The target is a glutaredoxin from a Cytophagales bacterium.

Target sequence: MKFHPNELFFIYDASSTYSRQTLAYAYTFTKHVQAHEVQKDPFTTTLWREILNRLNCSAKDLLNRAHKDYQGVIAGGSYDEEAWLHILTHNAHLIRYPIAIFGKKAVLCKSPTDIQKLRPAKPKVETQWA

Starting minibinder: NDERDEEFNERMERAILELLQDILRALDGGDVSEDELRHQATILASVYAYVRRQGDVPPSLIRLILEVLRKVVRSLRRAAASSQ

The two are predicted to dock like this:
Amino acid sequence: MKFHPNELFFIYDASSTYSRQTLAYAYTFTKHVQAHEVQKDPFTTTLWREILNRLNCSAKDLLNRAHKDYQGVIAGGSYDEEAWLHILTHNAHLIRYPIAIFGKKAVLCKSPTDIQKLRPAKPKVETQWA
Amino acid sequence: NDERDEEFNERMERAILELLQDILRALDGGDVSEDELRHQATILASVYAYVRRQGDVPPSLIRLILEVLRKVVRSLRRAAASSQ
């Protein structure tokens, strides 16, 4: 699996209502959407590291601490950065928010419209007639 | 090509239908915050504007999106009036 510069690479938990709302919005961003359900498309630690580098965040920051599987298996432990990456890789269904990657940028979709941050900055005045 | 466009349209339409279903269930539950209603309205307005421009989306789906958007806006007005 690899990022393509003209495709929206979208990572989500299909059991999440919020994530499905975000996916519906993602289809309005581009026709070239590569959507990956975390339960169906396991990623390598290498791919997750590349995602985290684009997001500029830690693996721990992606995880939903309120999730039953987090509370039952992960909570209360002490882990270093490499251990958190392995936890994420093997428990990707624990991600809290969808992740969108377009070009060299990535965004954590804390709001469904956060995907718009992947677009180039536009002039202050935008025209609808051209 | 046409096959890829059809596959995209099917996935898009399915995602839109799930969105509408999720929103309607949330409205029936009555626990939707003003902020969530604003997000739903933003998404629905964006989806509506997009599908209207595409020309290859069933008119019945476009009407359903608009109907749900109207319900969200009505709920947002009520939430804004009572959010203090």

All structures and effects on binding described here are computed estimates, untested by experiment.

The first trial makes two swaps in the binder's first helix, Phe8Ser and Met12Gln. Both original residues rest on the target's Tyr27, and Phe8 also meets its Lys31. Following these swaps, predicted binding is enhanced, and the variant becomes the parent sequence. Ser8 stays against Lys31 and hydrogen-bonds to target His32, while Gln12 keeps the Tyr27 contact and bonds to that residue's backbone. Elsewhere, binder Asp56 gains a salt bridge to Lys31. This edge of the site appears to suit polar side chains, though the swaps' contributions cannot be separated.

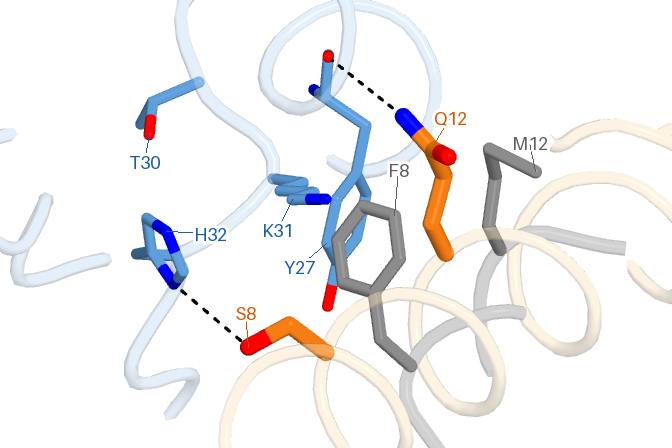
Phe8Ser and Met12Gln near target Tyr27, Lys31 and His32, with old side chains gray, new ones orange and target residues blue. Here and below, any dashes link polar atoms that lie close in one sampled model; only those that persist from model to model count as bonds in the text.

Val47Asn and Tyr50Phe alter the binder's second helix, where Val47 grazes target Ala24 and Thr28, and Tyr50 lies against Thr28. Against the target, this form is predicted to perform worse than the parent sequence. It has no reliable modeled pose, so one can only suspect the cost of putting an amide in a nonpolar spot, or of removing the tyrosine hydroxyl.

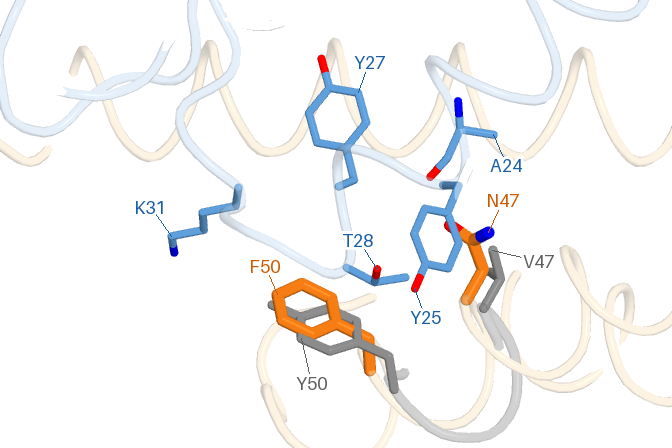
Val47Asn and Tyr50Phe beside target Ala24, Tyr25 and Thr28.

Asp56Ala replaces the binder loop residue that pairs with target Lys31. With this swap, binding drops, per the model, and the binder's position becomes uncertain. Alanine cannot form the salt bridge, and in this background probably nothing offsets the loss.

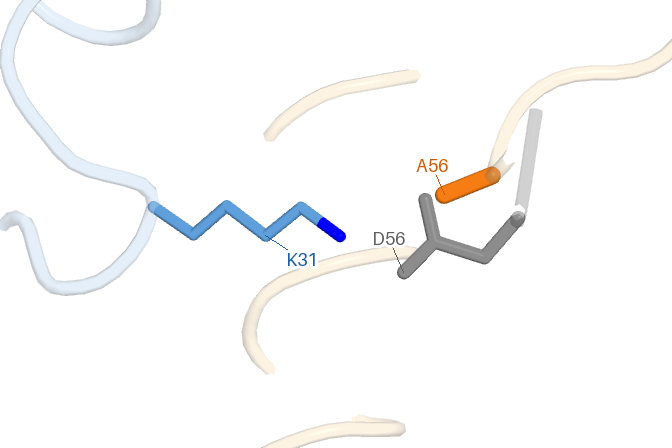
Asp56Ala with target Lys31.

Glu34Val changes a second-helix residue that makes no lasting contact with the target. Compared with the parent sequence, the variant's computed binding is judged worse. Valine makes no steady contact either, so the interface offers no explanation.

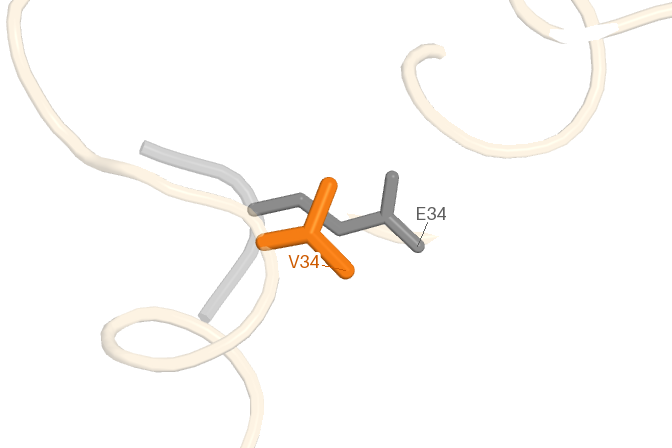
Glu34Val, with no target residue near enough to be drawn.

The next trial combines Arg4Asn, Leu19Ile, Ile43Met and Ser46Trp. Binder Arg4 forms a salt bridge with target Glu7, Leu19 packs against the target's Gln21 and Ala24, Ile43 against its Gln21 and Pro112, and Ser46 against its Tyr25. Upon these swaps, the complex is expected to form less readily. No convincing pose emerges. A lost charge pair and a bulky tryptophan in serine's place are both plausible causes.

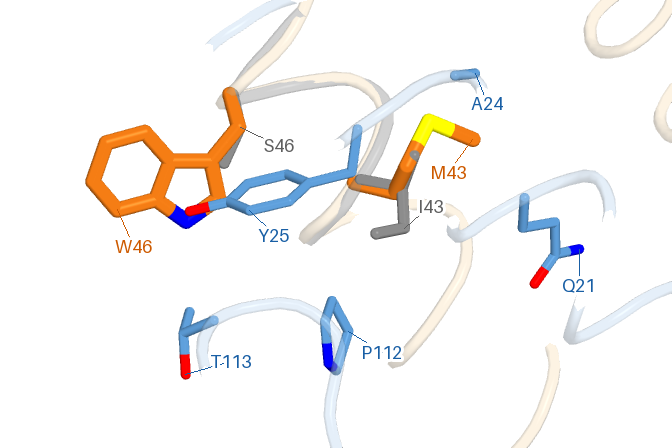
Ser46Trp and Ile43Met laid onto the earlier design's pose, near target Gln21, Tyr25 and Pro112.

Asn9Lys and Glu18Leu fall in the first helix, where Asn9 hydrogen-bonds to target Lys31 and Glu18 brushes target Arg20. The variant loses predicted affinity and cannot be placed with confidence. Electrostatics may be responsible, since the swaps add a positive charge near a lysine and remove a negative one near an arginine.

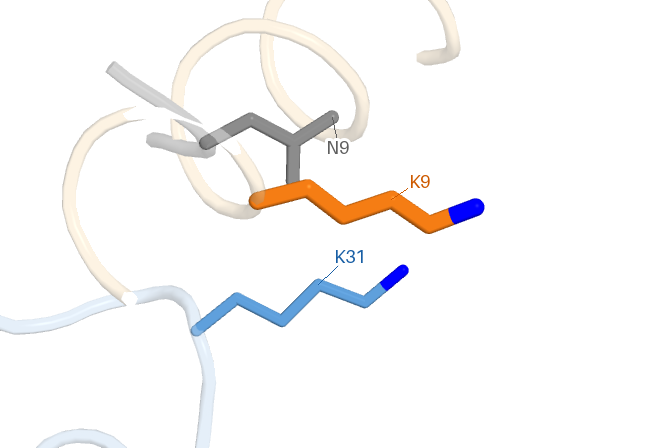
Asn9Lys with target Lys31.

Gln12Phe, Leu19Met, Asp22Glu and Tyr50Glu are tried together. The outgoing residues respectively bond to the backbone of target Tyr27, cover its Gln21 and Ala24, pair with its Arg20 and lean on its Thr28. Following the swaps, predicted binding is greatly reduced, and the pose is unresolved. Phenylalanine cannot supply glutamine's hydrogen bond, and glutamate is a poor stand-in for an aromatic ring, but no single swap can be blamed.

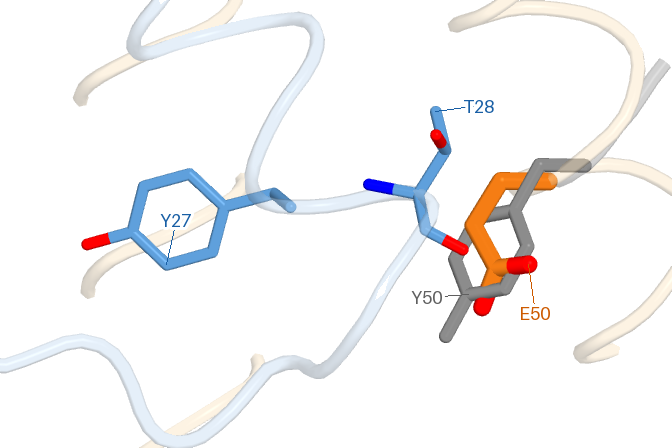
Tyr50Glu laid onto the earlier design's pose, beside target Tyr27 and Thr28.

Arg4Tyr and Ile43Ala replace the binder's partner for target Glu7 and its contact with target Gln21 and Pro112. This form is predicted to perform far worse than the parent sequence. The model finds no dependable arrangement. Tyrosine lacks the charge for a salt bridge, and alanine may be too short to fill the space beside the proline.

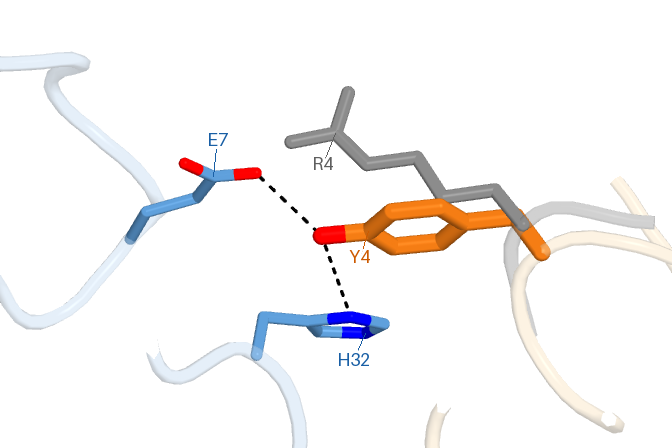
Arg4Tyr near target Glu7 and His32.

Leu19Ala and Ile43Val shorten a side chain on each helix. Both originals touch target Gln21, with Leu19 also reaching Ala24 and Ile43 reaching Pro112. With this pair, binding rises, per the model, and the variant becomes the parent sequence. Ala19 still meets Gln21, and Val43 holds isoleucine's contacts while adding target Tyr25. Binder Ile23 and His39 now pack against Gln21 too, although binder Glu36 loses a hydrogen bond to it. Modest trimming may let the helices settle more closely around this part of the target.

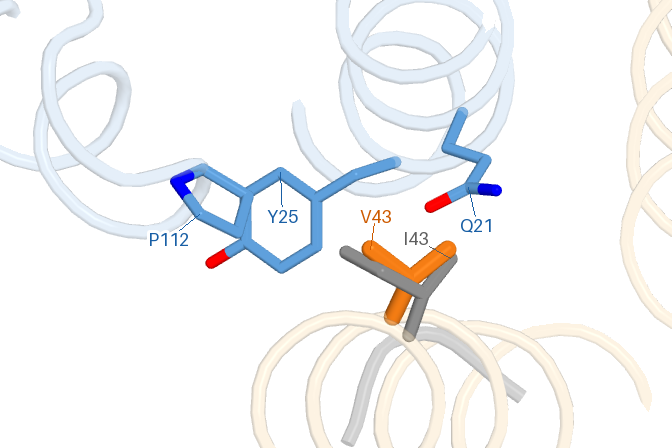
Ile43Val among target Gln21, Tyr25 and Pro112.

Ala15Tyr and Glu18Gln return to the first helix, where Ala15 sits against target Leu23 and Tyr27, and Glu18 just reaches target Arg20. Beside the parent sequence, the variant's computed binding is judged much worse. The new residues keep the same partners and binder Ser8 bonds to the backbone of target Lys31, but binder Ile23 leaves target Gln21. The large ring may nudge the helix outward, and the neutral amide gives up any charge attraction to Arg20.

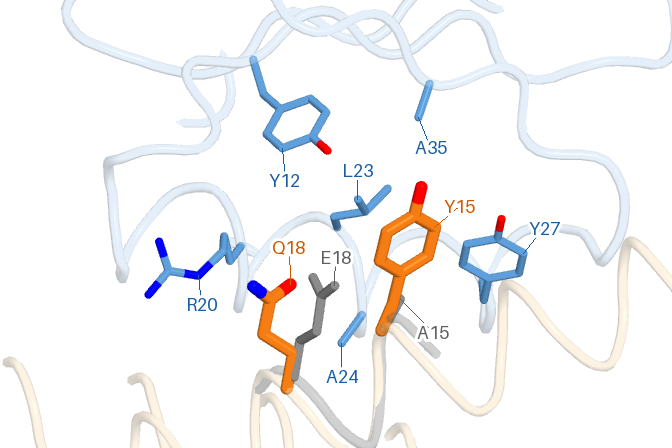
Ala15Tyr and Glu18Gln near target Arg20, Leu23 and Tyr27.

Ser8Asn and Arg11Glu change the binder residues lying against target Lys31 and Tyr27, respectively. Upon these swaps, the complex is expected to form less readily. Both contacts survive, and Asn8 even adds a hydrogen bond to target His32, so the contacts leave the decline unexplained. Arginine may simply suit an aromatic neighbor better than glutamate does.

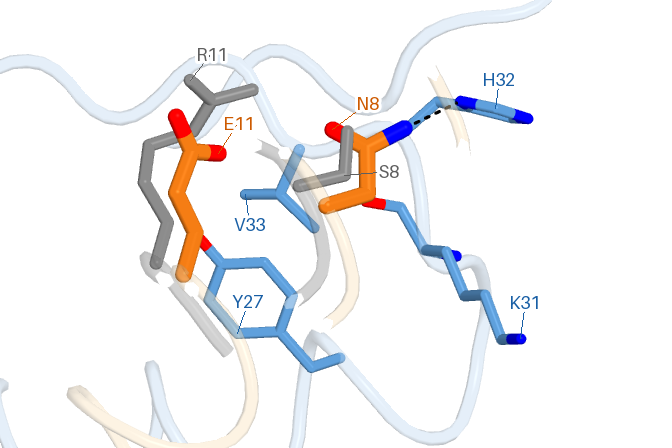
Ser8Asn and Arg11Glu near target Tyr27, Lys31 and His32.

Gln12Leu and Ala19Tyr replace residues that rest on target Tyr27 and Gln21. The variant loses a great deal of predicted affinity, and no trustworthy pose remains. Tyrosine probably crowds a position where alanine is enough, while leucine removes the polar group at position 12.

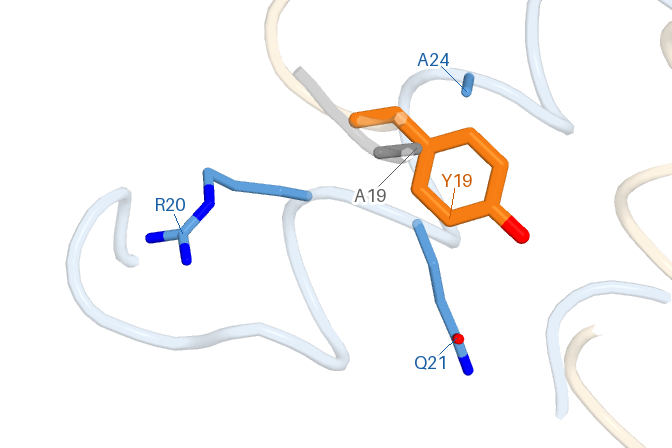
Ala19Tyr facing target Arg20, Gln21 and Ala24.

His39Val is a lone swap in the second helix. The histidine touches target Tyr18, Gln21 and Pro112, and hydrogen-bonds to Gln21. Following the swap, predicted binding is enhanced, and valine is carried into the parent sequence. It gives up Gln21 but stays against Tyr18 and Pro112. These rings likely prefer a compact hydrophobic neighbor to a polar imidazole, enough to outweigh the lost hydrogen bond.

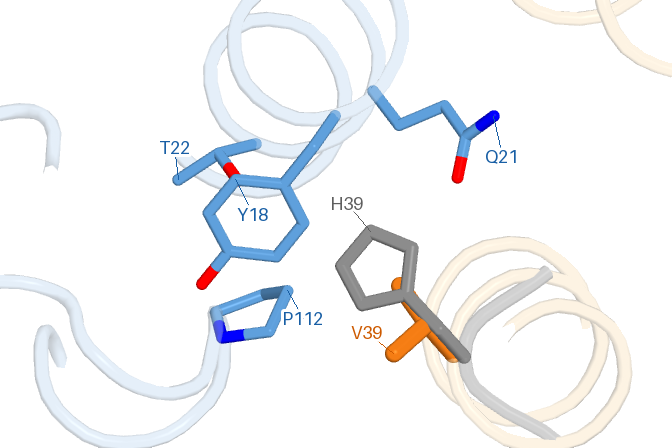
His39Val among target Tyr18, Gln21 and Pro112.

Arg11Ala and Val47Leu alter two light contacts, the first with target Tyr27 and the second with target Ala24, Tyr25 and Thr28. This form is predicted to perform worse than the parent sequence. Yet Ala11 packs against Tyr27, Leu47 settles on Ala24, and binder Glu18 gains a salt bridge to target Arg20. These contacts do not account for the result.

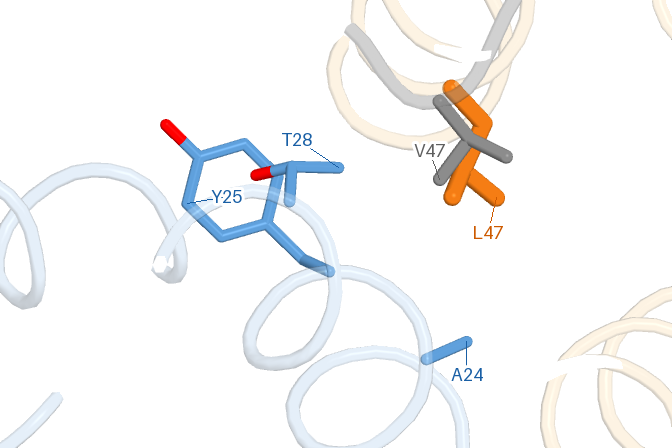
Val47Leu near target Ala24, Tyr25 and Thr28.

Tyr50Leu and Gln54Ala change the residue lying on target Thr28 and a loop residue with no stable target contact. With these swaps, binding drops sharply, per the model. Leu50 still meets Thr28 and Ala54 finds no partner, so the cause is unclear. Every variant lacking Tyr50 has fared worse, which hints that tyrosine matters, though it is never swapped alone.

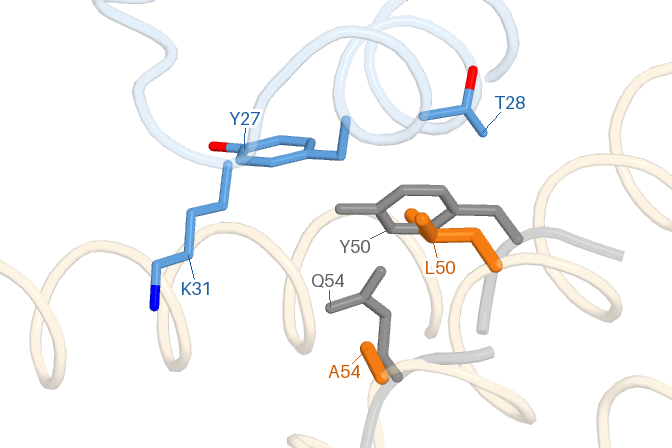
Tyr50Leu and Gln54Ala near target Tyr27, Thr28 and Lys31.

Ala19Pro and Ile23Tyr replace two first-helix residues that pack against target Gln21. Compared with the parent sequence, the variant's computed binding is judged far worse, and its placement is in doubt. Proline lacks the backbone NH that a helix needs and may kink it, while tyrosine could be too large for the space.

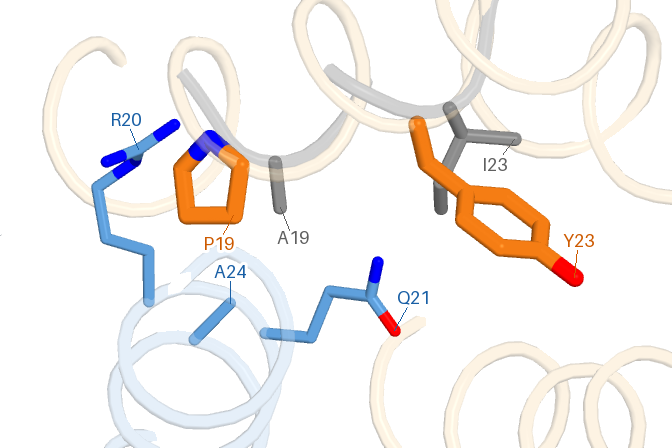
Ala19Pro and Ile23Tyr laid onto the earlier design's pose, near target Arg20, Gln21 and Ala24.

Another trial brings together Ile16Thr, Ile23Val, Gln40Ser and Asp56His. Binder Ile16 skims target Ala24, Ile23 packs against target Gln21, Gln40 grazes that same glutamine, and Asp56 pairs with target Lys31. Upon these swaps, the complex is expected to form more readily, and all are kept. Thr16 and Val23 touch their partners only lightly, while Ser40 hydrogen-bonds to Gln21. His56 has no steady partner, but binder Ser8 now bonds to the backbone of Lys31. The new hydrogen bonds may compensate for the salt bridge, which is evidently dispensable here, although no swap can take sole credit.

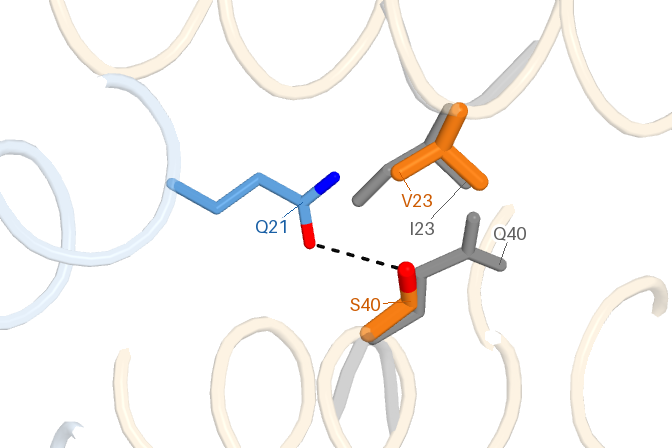
Ile23Val and Gln40Ser around target Gln21.

This variant is the best overall, with a confidently modeled interface and far better predicted binding than the start. It carries Phe8Ser, Met12Gln, Ile16Thr, Leu19Ala, Ile23Val, His39Val, Gln40Ser, Ile43Val and Asp56His.

Final sequence: NDERDEESNERQERATLEALQDVLRALDGGDVSEDELRVSATVLASVYAYVRRQGHVPPSLIRLILEVLRKVVRSLRRAAASSQ

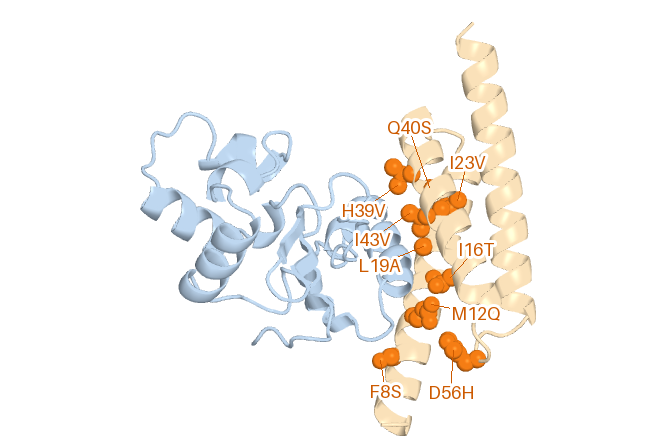
The final complex, with the target pale blue, the binder pale orange and side chains that differ from the start as orange spheres.

The predictions favor compact side chains at the center of this interface: binder Val39 and Val43 against the target's Tyr18, Tyr25 and Pro112 patch, Ala15 against its Leu23 and Tyr27, and Ala19 and a hydrogen-bonding Ser40 beside its Gln21. Along the second helix, they favor keeping Ser46 at target Tyr25, and Val47 and Tyr50 near target Thr28. Toward the edges they favor polar and charged partners, with Ser8 at target Lys31, Arg11 and Gln12 at Tyr27, Arg4 paired with Glu7, and Asp22 with Arg20.

The swaps to avoid, mostly inferred from combined changes, are large rings at binder positions 15, 19, 23 and 46, proline within the first helix, hydrophobic residues at 12, trimming 43 down to alanine, and removing Arg4 or Tyr50. Overall, the predictions reward a snug fit more reliably than added bulk or an extra contact.